# Changing a nanobody against YhbY, step by step

The target is the ribosome assembly RNA-binding protein YhbY from a Marinimicrobia bacterium.

Target sequence: MEINSKQKQLLKGVAHNTKPSIIIGKDGLTPGTLQSIKKALESKELIKIKFNAFKDSKNELAKNIELETKSSIISKIGNVFIYFRQNPDIEKRKYFLDKEI

Starting nanobody, numbered sequentially along the chain: QVQLQESGGGLEQPGGSLRLSCATSGVTADIYSIGWYRQAPGKQRELVATFLRGGGIKYADFVEGRFTISRDNAKNTVYLQMNGLRPEDTAVYYCHALLDYPDYSIKIPYWGQGTQVTVSS

Structure prediction before any mutation:
């Protein structure tokens, strides 16, 4: 389901007071880090990922995360990227989007 | 800014009672549901009791009539009265609200910081 600009702005505000779920350090986007991201999306649906390293390639890494996890980037604030993905299992969803008309 | 603030947790003996409070502020959206979840160490967070829009109340099966959810709309506060406490009720209890933002076509969950309930064995 697509996330429109109004929804992105509201979700950015919701995430403002949360701590990063994942920090990308010197080791980069390892298989273990990617698995941690997938688990965080499954449980929280809205997460922050902070880049402490890879300043010059963070945008490319952020895009790779989006593709590998089938999530959407909601916002970028400096070295922090906010991601959203509803749990594919409807009974485990925490955020709910209305159908578009 | 939406805030949920829990209070009333503590240490109790088996068979004892506690009353939890959740004060809400900054709520400008319609409340789809509001109530209580808990999380024991090493376990997943689980529903305890919640009000539903439309007037319904849902309790988890493990409550077995021991807990009662109530609210005071004048004080913007939701309560959980916990009687007949057992050691297995030991957990962090969280206030949870699901707010409906129809202009944005989204419902958003909000959590409090949690209050610890400990029932001695």
């Amino acid at each position: 389901m697509e996330i429109n600009s109004k929804q992105k702005q509201l979700l950015k505000g919701v995430a403002h007071n949360t701590k990063p779920s994942i920090i990308i350090g010197k080791d980069g986007l390892t298989p273990g880090t990617l698995q941690s991201i997938k688990k965080a999306l499954e449980s929280k649906e809205l997460i922050k990922i902070k880049f402490n390293a890879f300043k010059d390639s963070k945008n490319e890494l952020a895009k790779n995360i989006e593709l590998e996890t089938k999530s959407s980037i909601i916002s970028k604030i400096g070295n922090v990227f906010i991601y959203f993905r509803q749990n594919p299992d409807i009974e485990k969803r925490k955020y709910f989007l209305d159908k578009e008309i | 800014q939406v805030q949920l603030q829990e209070s009333g947790g503590g240490l109790e003996q088996p068979g004892g009672s506690l009353r939890l409070s959740c004060a809400t502020s900054g709520v400008t959206a319609d409340i789809y549901s509001i109530g209580w979840y808990r999380q024991a160490p090493g376990k997943q967070r689980e529903l305890v009791a919640t009000f539903l829009r439309g007037g319904g109340i849902k309790y988890a099966d493990f409550v077995e009539g021991r807990f009662t959810i109530s609210r005071d709309n004048a004080k913007n506060t939701v309560y959980l009265q916990m009687n007949g406490l057992r050691p297995e009720d030991t957990a962090v209890y969280y206030c949870h609200a699901l707010l409906d933002y129809p202009d944005y076509s989204i419902k958003i969950p909000y959590w409090g910081q949690g209050t610890q309930v400990t029932v001695s064995s």

All structures here are computed, and the effect of each change is inferred from a modelled interface, not measured.

## Step 1: L98I and S105L

What happens when the binder's Leu98 becomes isoleucine and its Ser105 becomes leucine?

The design ranks far worse than the start. Leu98 rests against the target's Phe96, which isoleucine, branching closer to the backbone, hardly reaches. Leu105 keeps the serine's backbone hydrogen bonds to the target's Gln7 and Asp98, but adds a greasy contact with its charged Glu100. Either change could be responsible.

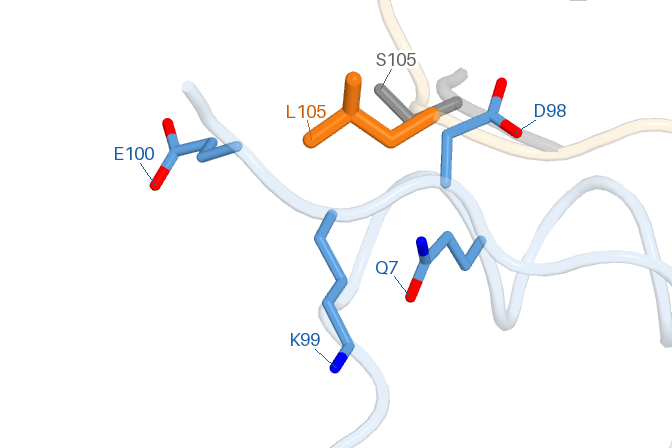
S105L beside the target's Gln7, Asp98 and Glu100, with the old side chain gray, the new one orange and target residues blue. In every panel, a dashed line is a polar contact in that particular model; the text goes by what most predictions agree on, which may be fewer bonds.

## Step 2: I106V

How does valine compare with the binder's Ile106?

The modelled interface deteriorates sharply. Ile106, in the CDR3 loop, touches the target's Leu11 and Leu97, while the shorter valine reaches only Leu97. The binder's Ser105 also loses its backbone hydrogen bond to the target's Gln7, so in this design the change may unsettle the surrounding loop.

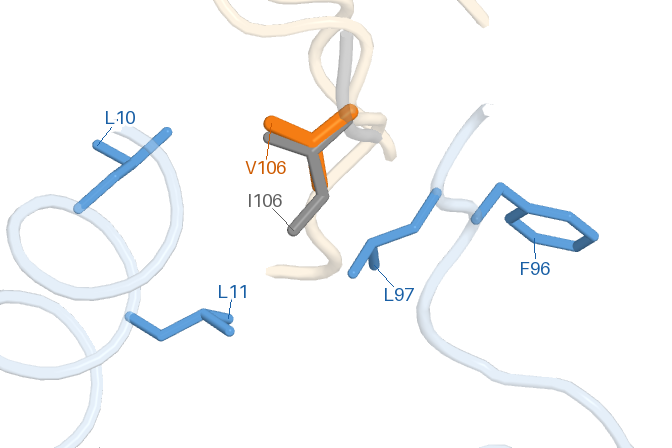
I106V near the target's Leu11 and Leu97.

## Step 3: Y104K

What does lysine do in place of the binder's Tyr104?

It is predicted to bind much more weakly. Both residues lie against the target's Lys6 and Leu10, but the backbone hydrogen bond to its Gln7 disappears. A flexible, positive side chain is probably a poorer partner than a flat ring for a helix presenting a leucine and a lysine of its own.

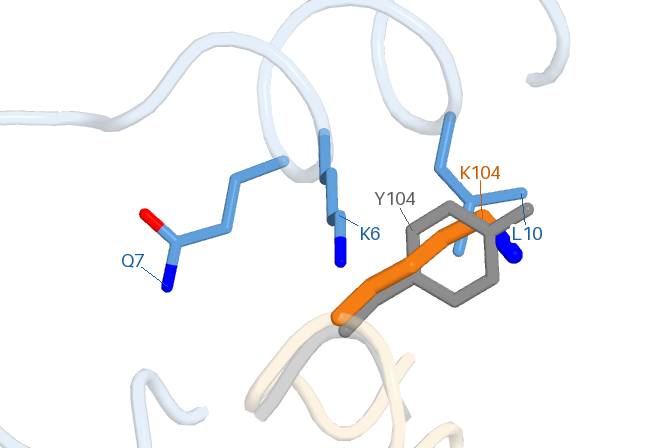
Y104K with the target's Lys6, Gln7 and Leu10.

## Step 4: P109S

And serine for the binder's Pro109?

This ranks better and becomes the best design so far. Proline sits against the target's Lys94 and Tyr95 but has no backbone NH to donate. Serine gives up the Tyr95 contact and hydrogen-bonds through its backbone to Lys94, including a main-chain pairing that plausibly explains the gain.

Other contacts shift too. The binder's Tyr104 now touches the target's Gln9, and Ile106 reaches Gln7 and Leu10. Tyr104 loses its hydrogen bond to Gln7, while the binder's Ser105 and Lys107 stop pressing against the target's Asp98 and Phe96, respectively.

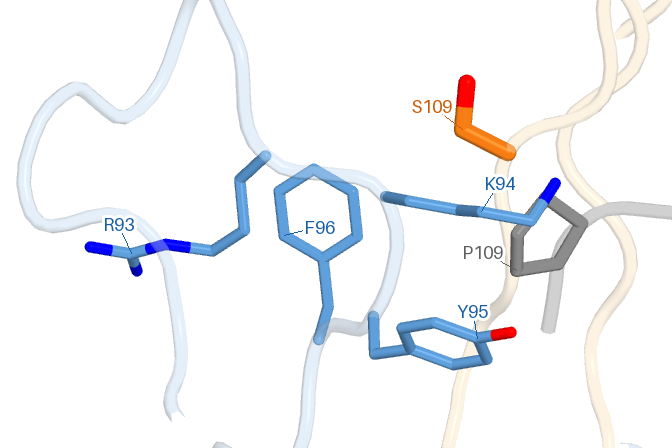
P109S beside the target's Lys94 and Tyr95.

## Step 5: D103W

What comes of swapping the binder's Asp103 for tryptophan?

The ranking is about the same, so the aspartate stays. It only grazes the target's Lys6, whereas the large indole ring settles against that residue. Extra contact at this edge of the site appears to be worth little.

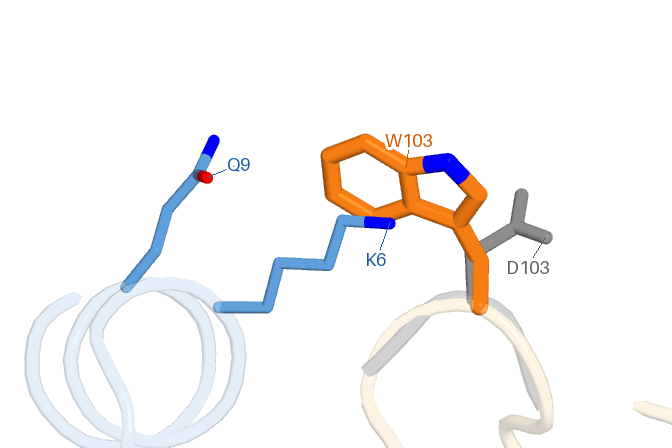
D103W near the target's Lys6 and Gln9.

## Step 6: Y104L and K107R

How does the binder fare with leucine at 104 and arginine at 107?

It ranks far below the best design so far. Leu104 keeps the tyrosine's contacts with the target's Lys6 and Leu10 and regains the backbone bond to Gln7, but misses Gln9. Arg107 still pairs with the backbone of the target's Phe96, yet loses the lysine's contact with its Ile101. The binder's Ile106 also slips away from the target's Gln7 and Leu11. Thinner packing may be the cause, though the changes cannot be judged separately.

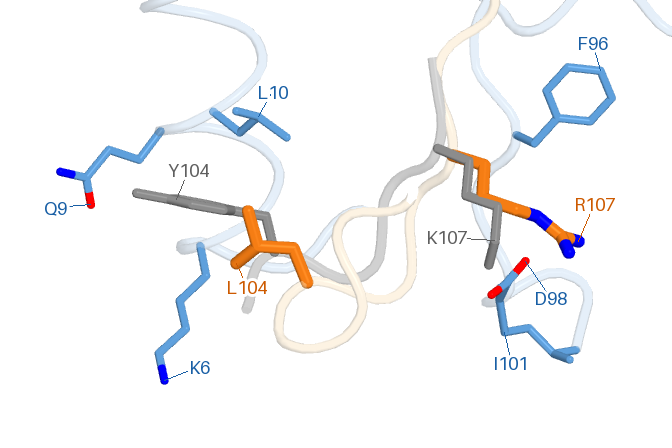
Y104L and K107R with the target's Lys6, Gln9, Leu10, Phe96 and Ile101.

## Step 7: Y32F and Y110W

What if the binder's Tyr32 and Tyr110 become other aromatic residues?

The modelled interface is essentially unchanged, and both tyrosines stay. Position 32, in CDR1, has no consistent contact with the target as either residue. At 110, tryptophan merely brushes the target's Lys94, just as tyrosine does.

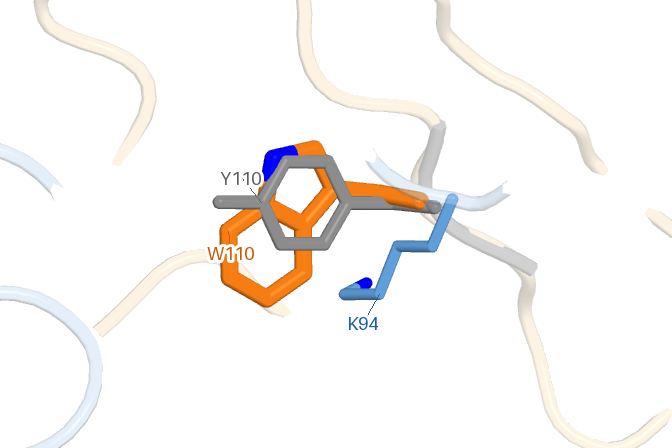
Y110W next to the target's Lys94.

## Step 8: S105D and I108D

What is the effect of aspartates at the binder's positions 105 and 108?

The design ranks far worse, with no reliable placement on the target, so the new contacts are unknown. Ser105 hydrogen-bonds through its backbone to the target's Gln7, and Ile108 lies against its Lys94 and Tyr95. Asp105 might be repelled by the target's nearby Asp98, while Asp108 would put a charge where a hydrophobic side chain fits.

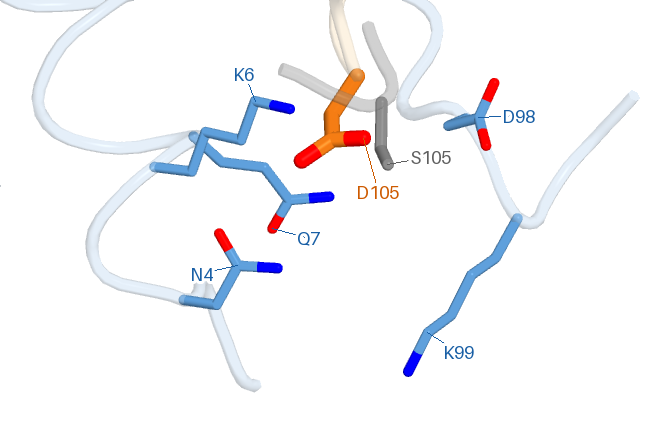
S105D near the target's Gln7 and Asp98.

## Step 9: I108V

What changes when the binder's Ile108 is shortened to valine?

The ranking hardly moves, and isoleucine is kept. Valine makes the same contacts with the target's Lys94 and Tyr95, which suggests that a compact, branched hydrophobic residue is enough here.

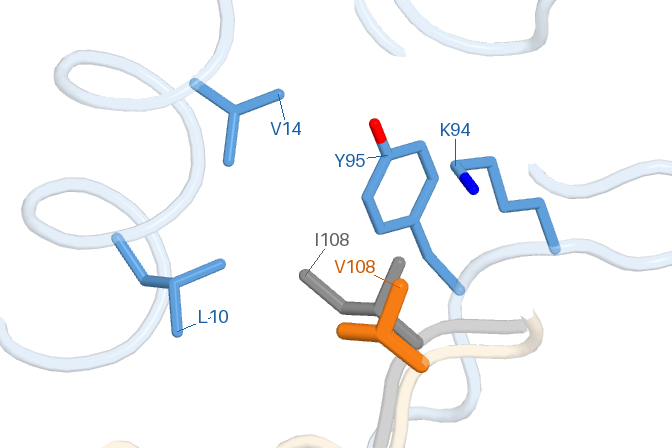
I108V against the target's Lys94 and Tyr95.

## Step 10: I106A and I108D

Where does the binder end up with alanine at 106 and aspartate at 108?

It is predicted to bind far more weakly, and its position becomes uncertain. Ile106 normally nestles among the target's Gln7, Leu10, Leu11 and Leu97, while Ile108 covers Lys94 and Tyr95. Shrinking one and charging the other probably removes much of the hydrophobic contact, though their separate costs are unknown.

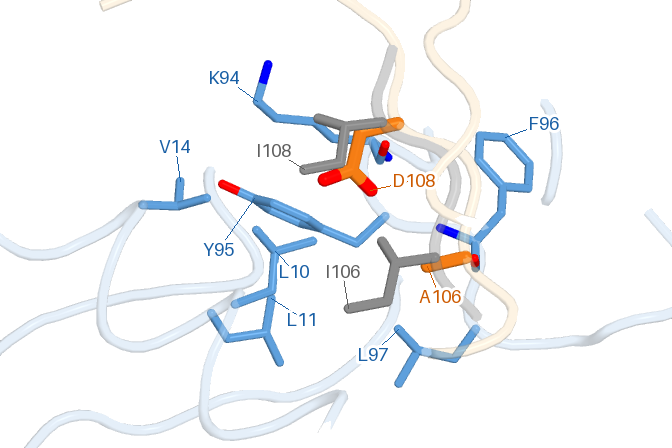
I106A and I108D laid onto the earlier design's pose, near the target's Leu10, Leu11, Tyr95 and Leu97.

## Step 11: I106V

How does valine at the binder's position 106 do now that Ser109 is in place?

The modelled interface improves, making this the best design so far. Valine again misses the target's Leu11, but keeps the contacts with Gln7, Leu10 and Leu97. The same change was very costly in step 2, and the only difference is P109S. That change may seat the loop so that valine suffices, although the contacts do not show why it beats isoleucine.

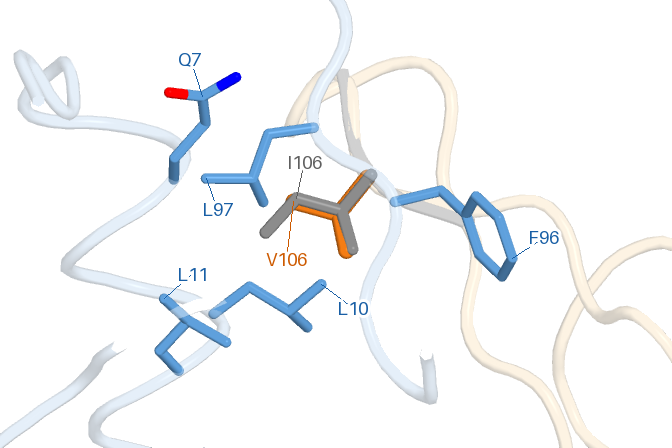
I106V among the target's Gln7, Leu10, Leu11 and Leu97.

## Step 12: I108W

What does tryptophan do at the binder's position 108?

It ranks far worse, leaving no trustworthy model of the complex. Isoleucine and valine both fit against the target's Lys94 and Tyr95. Tryptophan is also hydrophobic, but likely too bulky for the space.

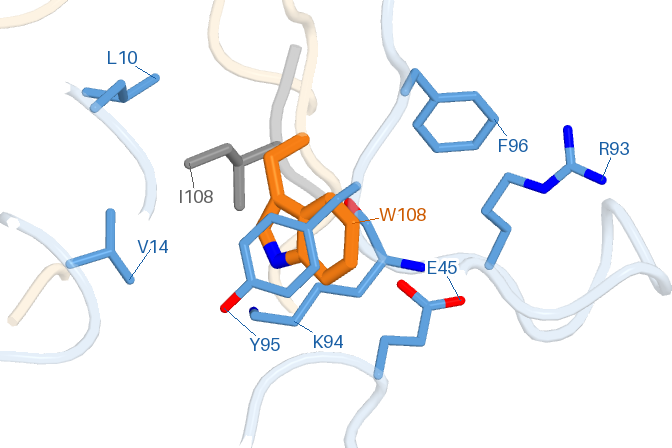
I108W laid onto the earlier design's pose, near the target's Leu10, Val14, Lys94 and Tyr95.

## Step 13: P102S and S109R

What follows when the binder's Pro102 becomes serine and its Ser109 becomes arginine?

The design is predicted to bind more tightly, and both changes are carried forward. Neither residue at 102 holds a contact with the target. Arg109 retains the main-chain pairing and contact with the target's Lys94, though the serine's other hydrogen bond to it goes. It also leans on the target's Phe96 and hydrogen-bonds to the backbone of Glu91 and Arg93.

Arginine's long side chain ends in a group well suited to backbone carbonyls, making it the likelier source of the gain. Still, P102S could contribute by altering the loop's flexibility.

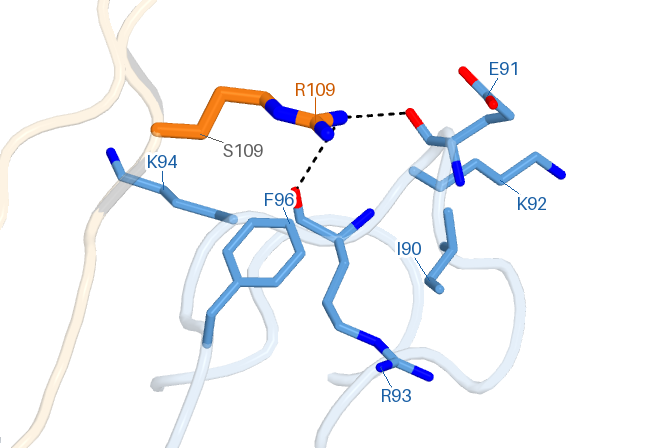
S109R with the target's Glu91, Arg93, Lys94 and Phe96.

## Step 14: S105G and V106I

What about glycine at the binder's position 105, with isoleucine back at 106?

The result is roughly level, so Ser105 and Val106 remain. Glycine keeps the backbone bonds to the target's Gln7 and Asp98, which need no side chain. Isoleucine recovers the contact with the target's Leu11, but the pair brings no net benefit.

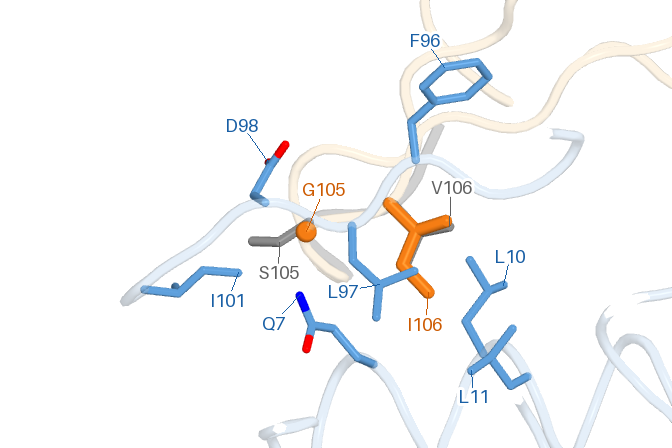
V106I and S105G near the target's Gln7, Leu11, Leu97 and Asp98.

## Step 15: I108Q

How does glutamine compare with the binder's Ile108?

The modelled interface deteriorates. Glutamine touches the target's Tyr95 but loses Lys94. The binder's Arg109 also drops its bond to the target's Glu91, while Ser105 gains a contact with Gln7. A polar amide seems to fill this spot less well than a small hydrophobic group.

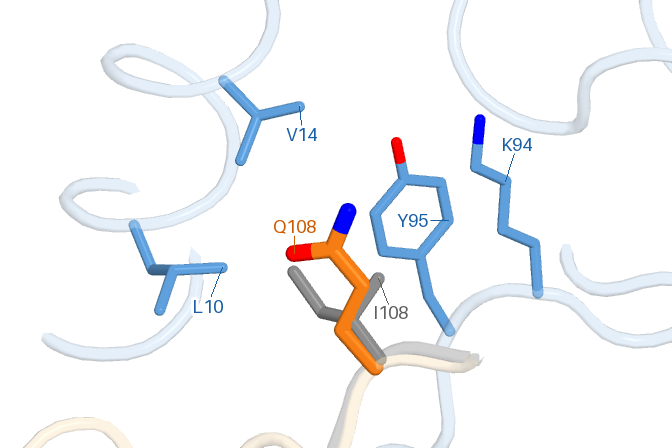
I108Q beside the target's Lys94 and Tyr95.

## Step 16: Y101I and Y110R

What happens when the binder trades Tyr101 for isoleucine and Tyr110 for arginine?

It ranks far worse and has no dependable docked position. Tyr101 rests on the target's Leu10, which the shorter isoleucine may not reach. Tyr110 only skims the target's Lys94, but arginine there would bring like charges together. Either explanation is possible.

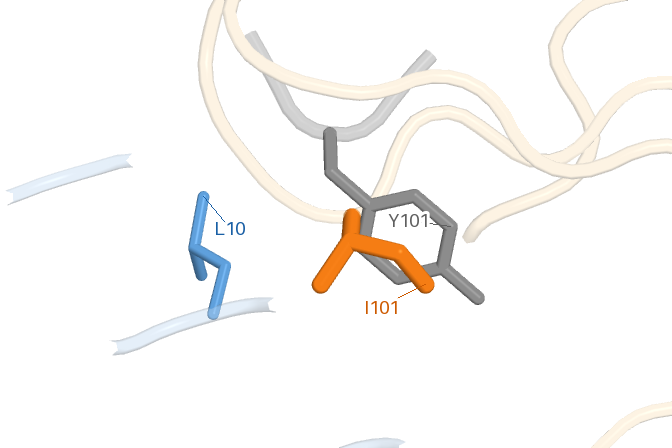
Y101I near the target's Leu10.

## Step 17: S105T and I108D

And threonine at the binder's position 105, together with aspartate at 108?

Predicted binding is much weaker, and again the binder cannot be placed with confidence. Ser105's backbone bonds to the target's Gln7 and Asp98 could in principle survive with threonine. Losing Ile108's hydrophobic contact with the target's Lys94 and Tyr95 looks more damaging: every design with Asp108 fares this way, although that change is never tested alone.

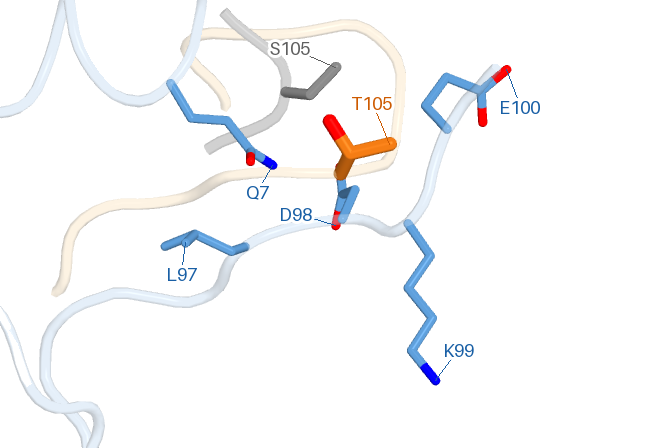
S105T laid onto the earlier design's pose, near the target's Gln7 and Asp98.

## Step 18: R109H

What does histidine do in place of the binder's Arg109?

The design ranks worse. Histidine still pairs with the backbone of the target's Lys94 and touches Lys94 and Phe96, but the bonds to Glu91 and Arg93 vanish. The binder's Leu98 also leaves the target's Phe96. Since Ser102 is unchanged, this supports a role for arginine's reach.

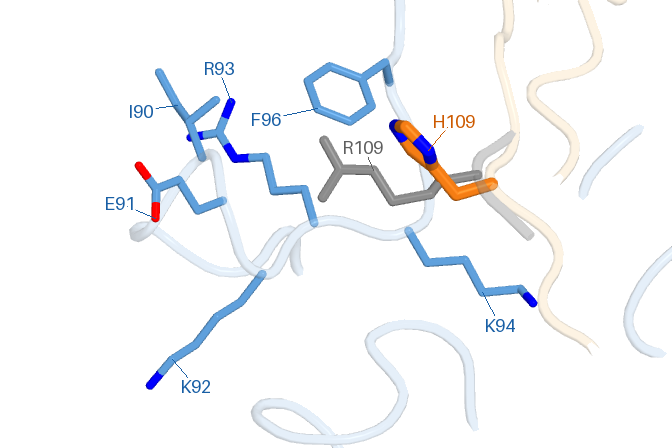
R109H with the target's Glu91, Arg93, Lys94 and Phe96.

## Step 19: S105N and R109H

How does the binder's His109 fare alongside asparagine at 105?

This also ranks below the best design so far. Asn105 preserves the backbone bonds to the target's Gln7 and Asp98 and adds contact with Asp98. Yet the bonds from 109 to the target's Glu91 and Arg93 are again missing, as is the contact between the binder's Leu98 and the target's Phe96. Asparagine does not appear to compensate.

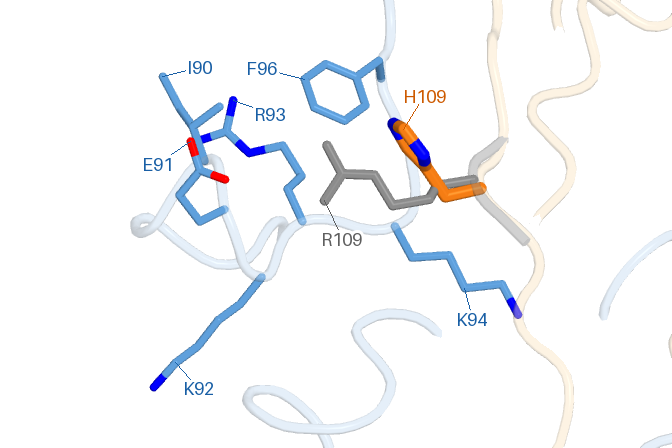
R109H near the target's Glu91, Arg93 and Phe96.

## The final design

The best design overall comes from step 13 and differs from the start by P102S, I106V and P109R. It ranks far better than the starting nanobody, and its interface is predicted with confidence.

Final sequence: QVQLQESGGGLEQPGGSLRLSCATSGVTADIYSIGWYRQAPGKQRELVATFLRGGGIKYADFVEGRFTISRDNAKNTVYLQMNGLRPEDTAVYYCHALLDYSDYSVKIRYWGQGTQVTVSS

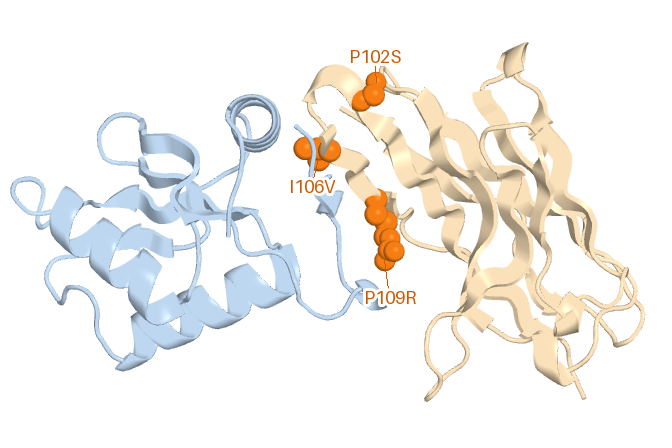
The final complex, with the target pale blue, the binder pale orange and the side chains that differ from the start as orange spheres.

## What does this target want from a binder?

The predictions favor a CDR3 that pairs its backbone with the target's, with binder positions 105, 107 and 109 bonding to the target's Asp98, Phe96 and Lys94. At 109 they prefer a residue with a backbone NH, above all arginine, which also reaches the target's Glu91 and Arg93. Serine serves at 105, and the binder's Lys107 forms a salt bridge with the target's Asp98.

Between these bonds, the models favor compact hydrophobic residues: valine or isoleucine at binder position 106, depending on the rest of the loop, and either one at 108. The binder's Tyr101 and Tyr104 cover the target's helix around Leu10, and its Leu98 rests on Phe96. Every design that replaces one of these ranks far worse, though only Tyr104 is changed alone.

The predictions argue against bulky, polar or probably charged residues at binder position 108, lysine at 104, and proline or histidine at 109. Aromatic swaps at the peripheral positions 32, 103 and 110 offer no predicted gain.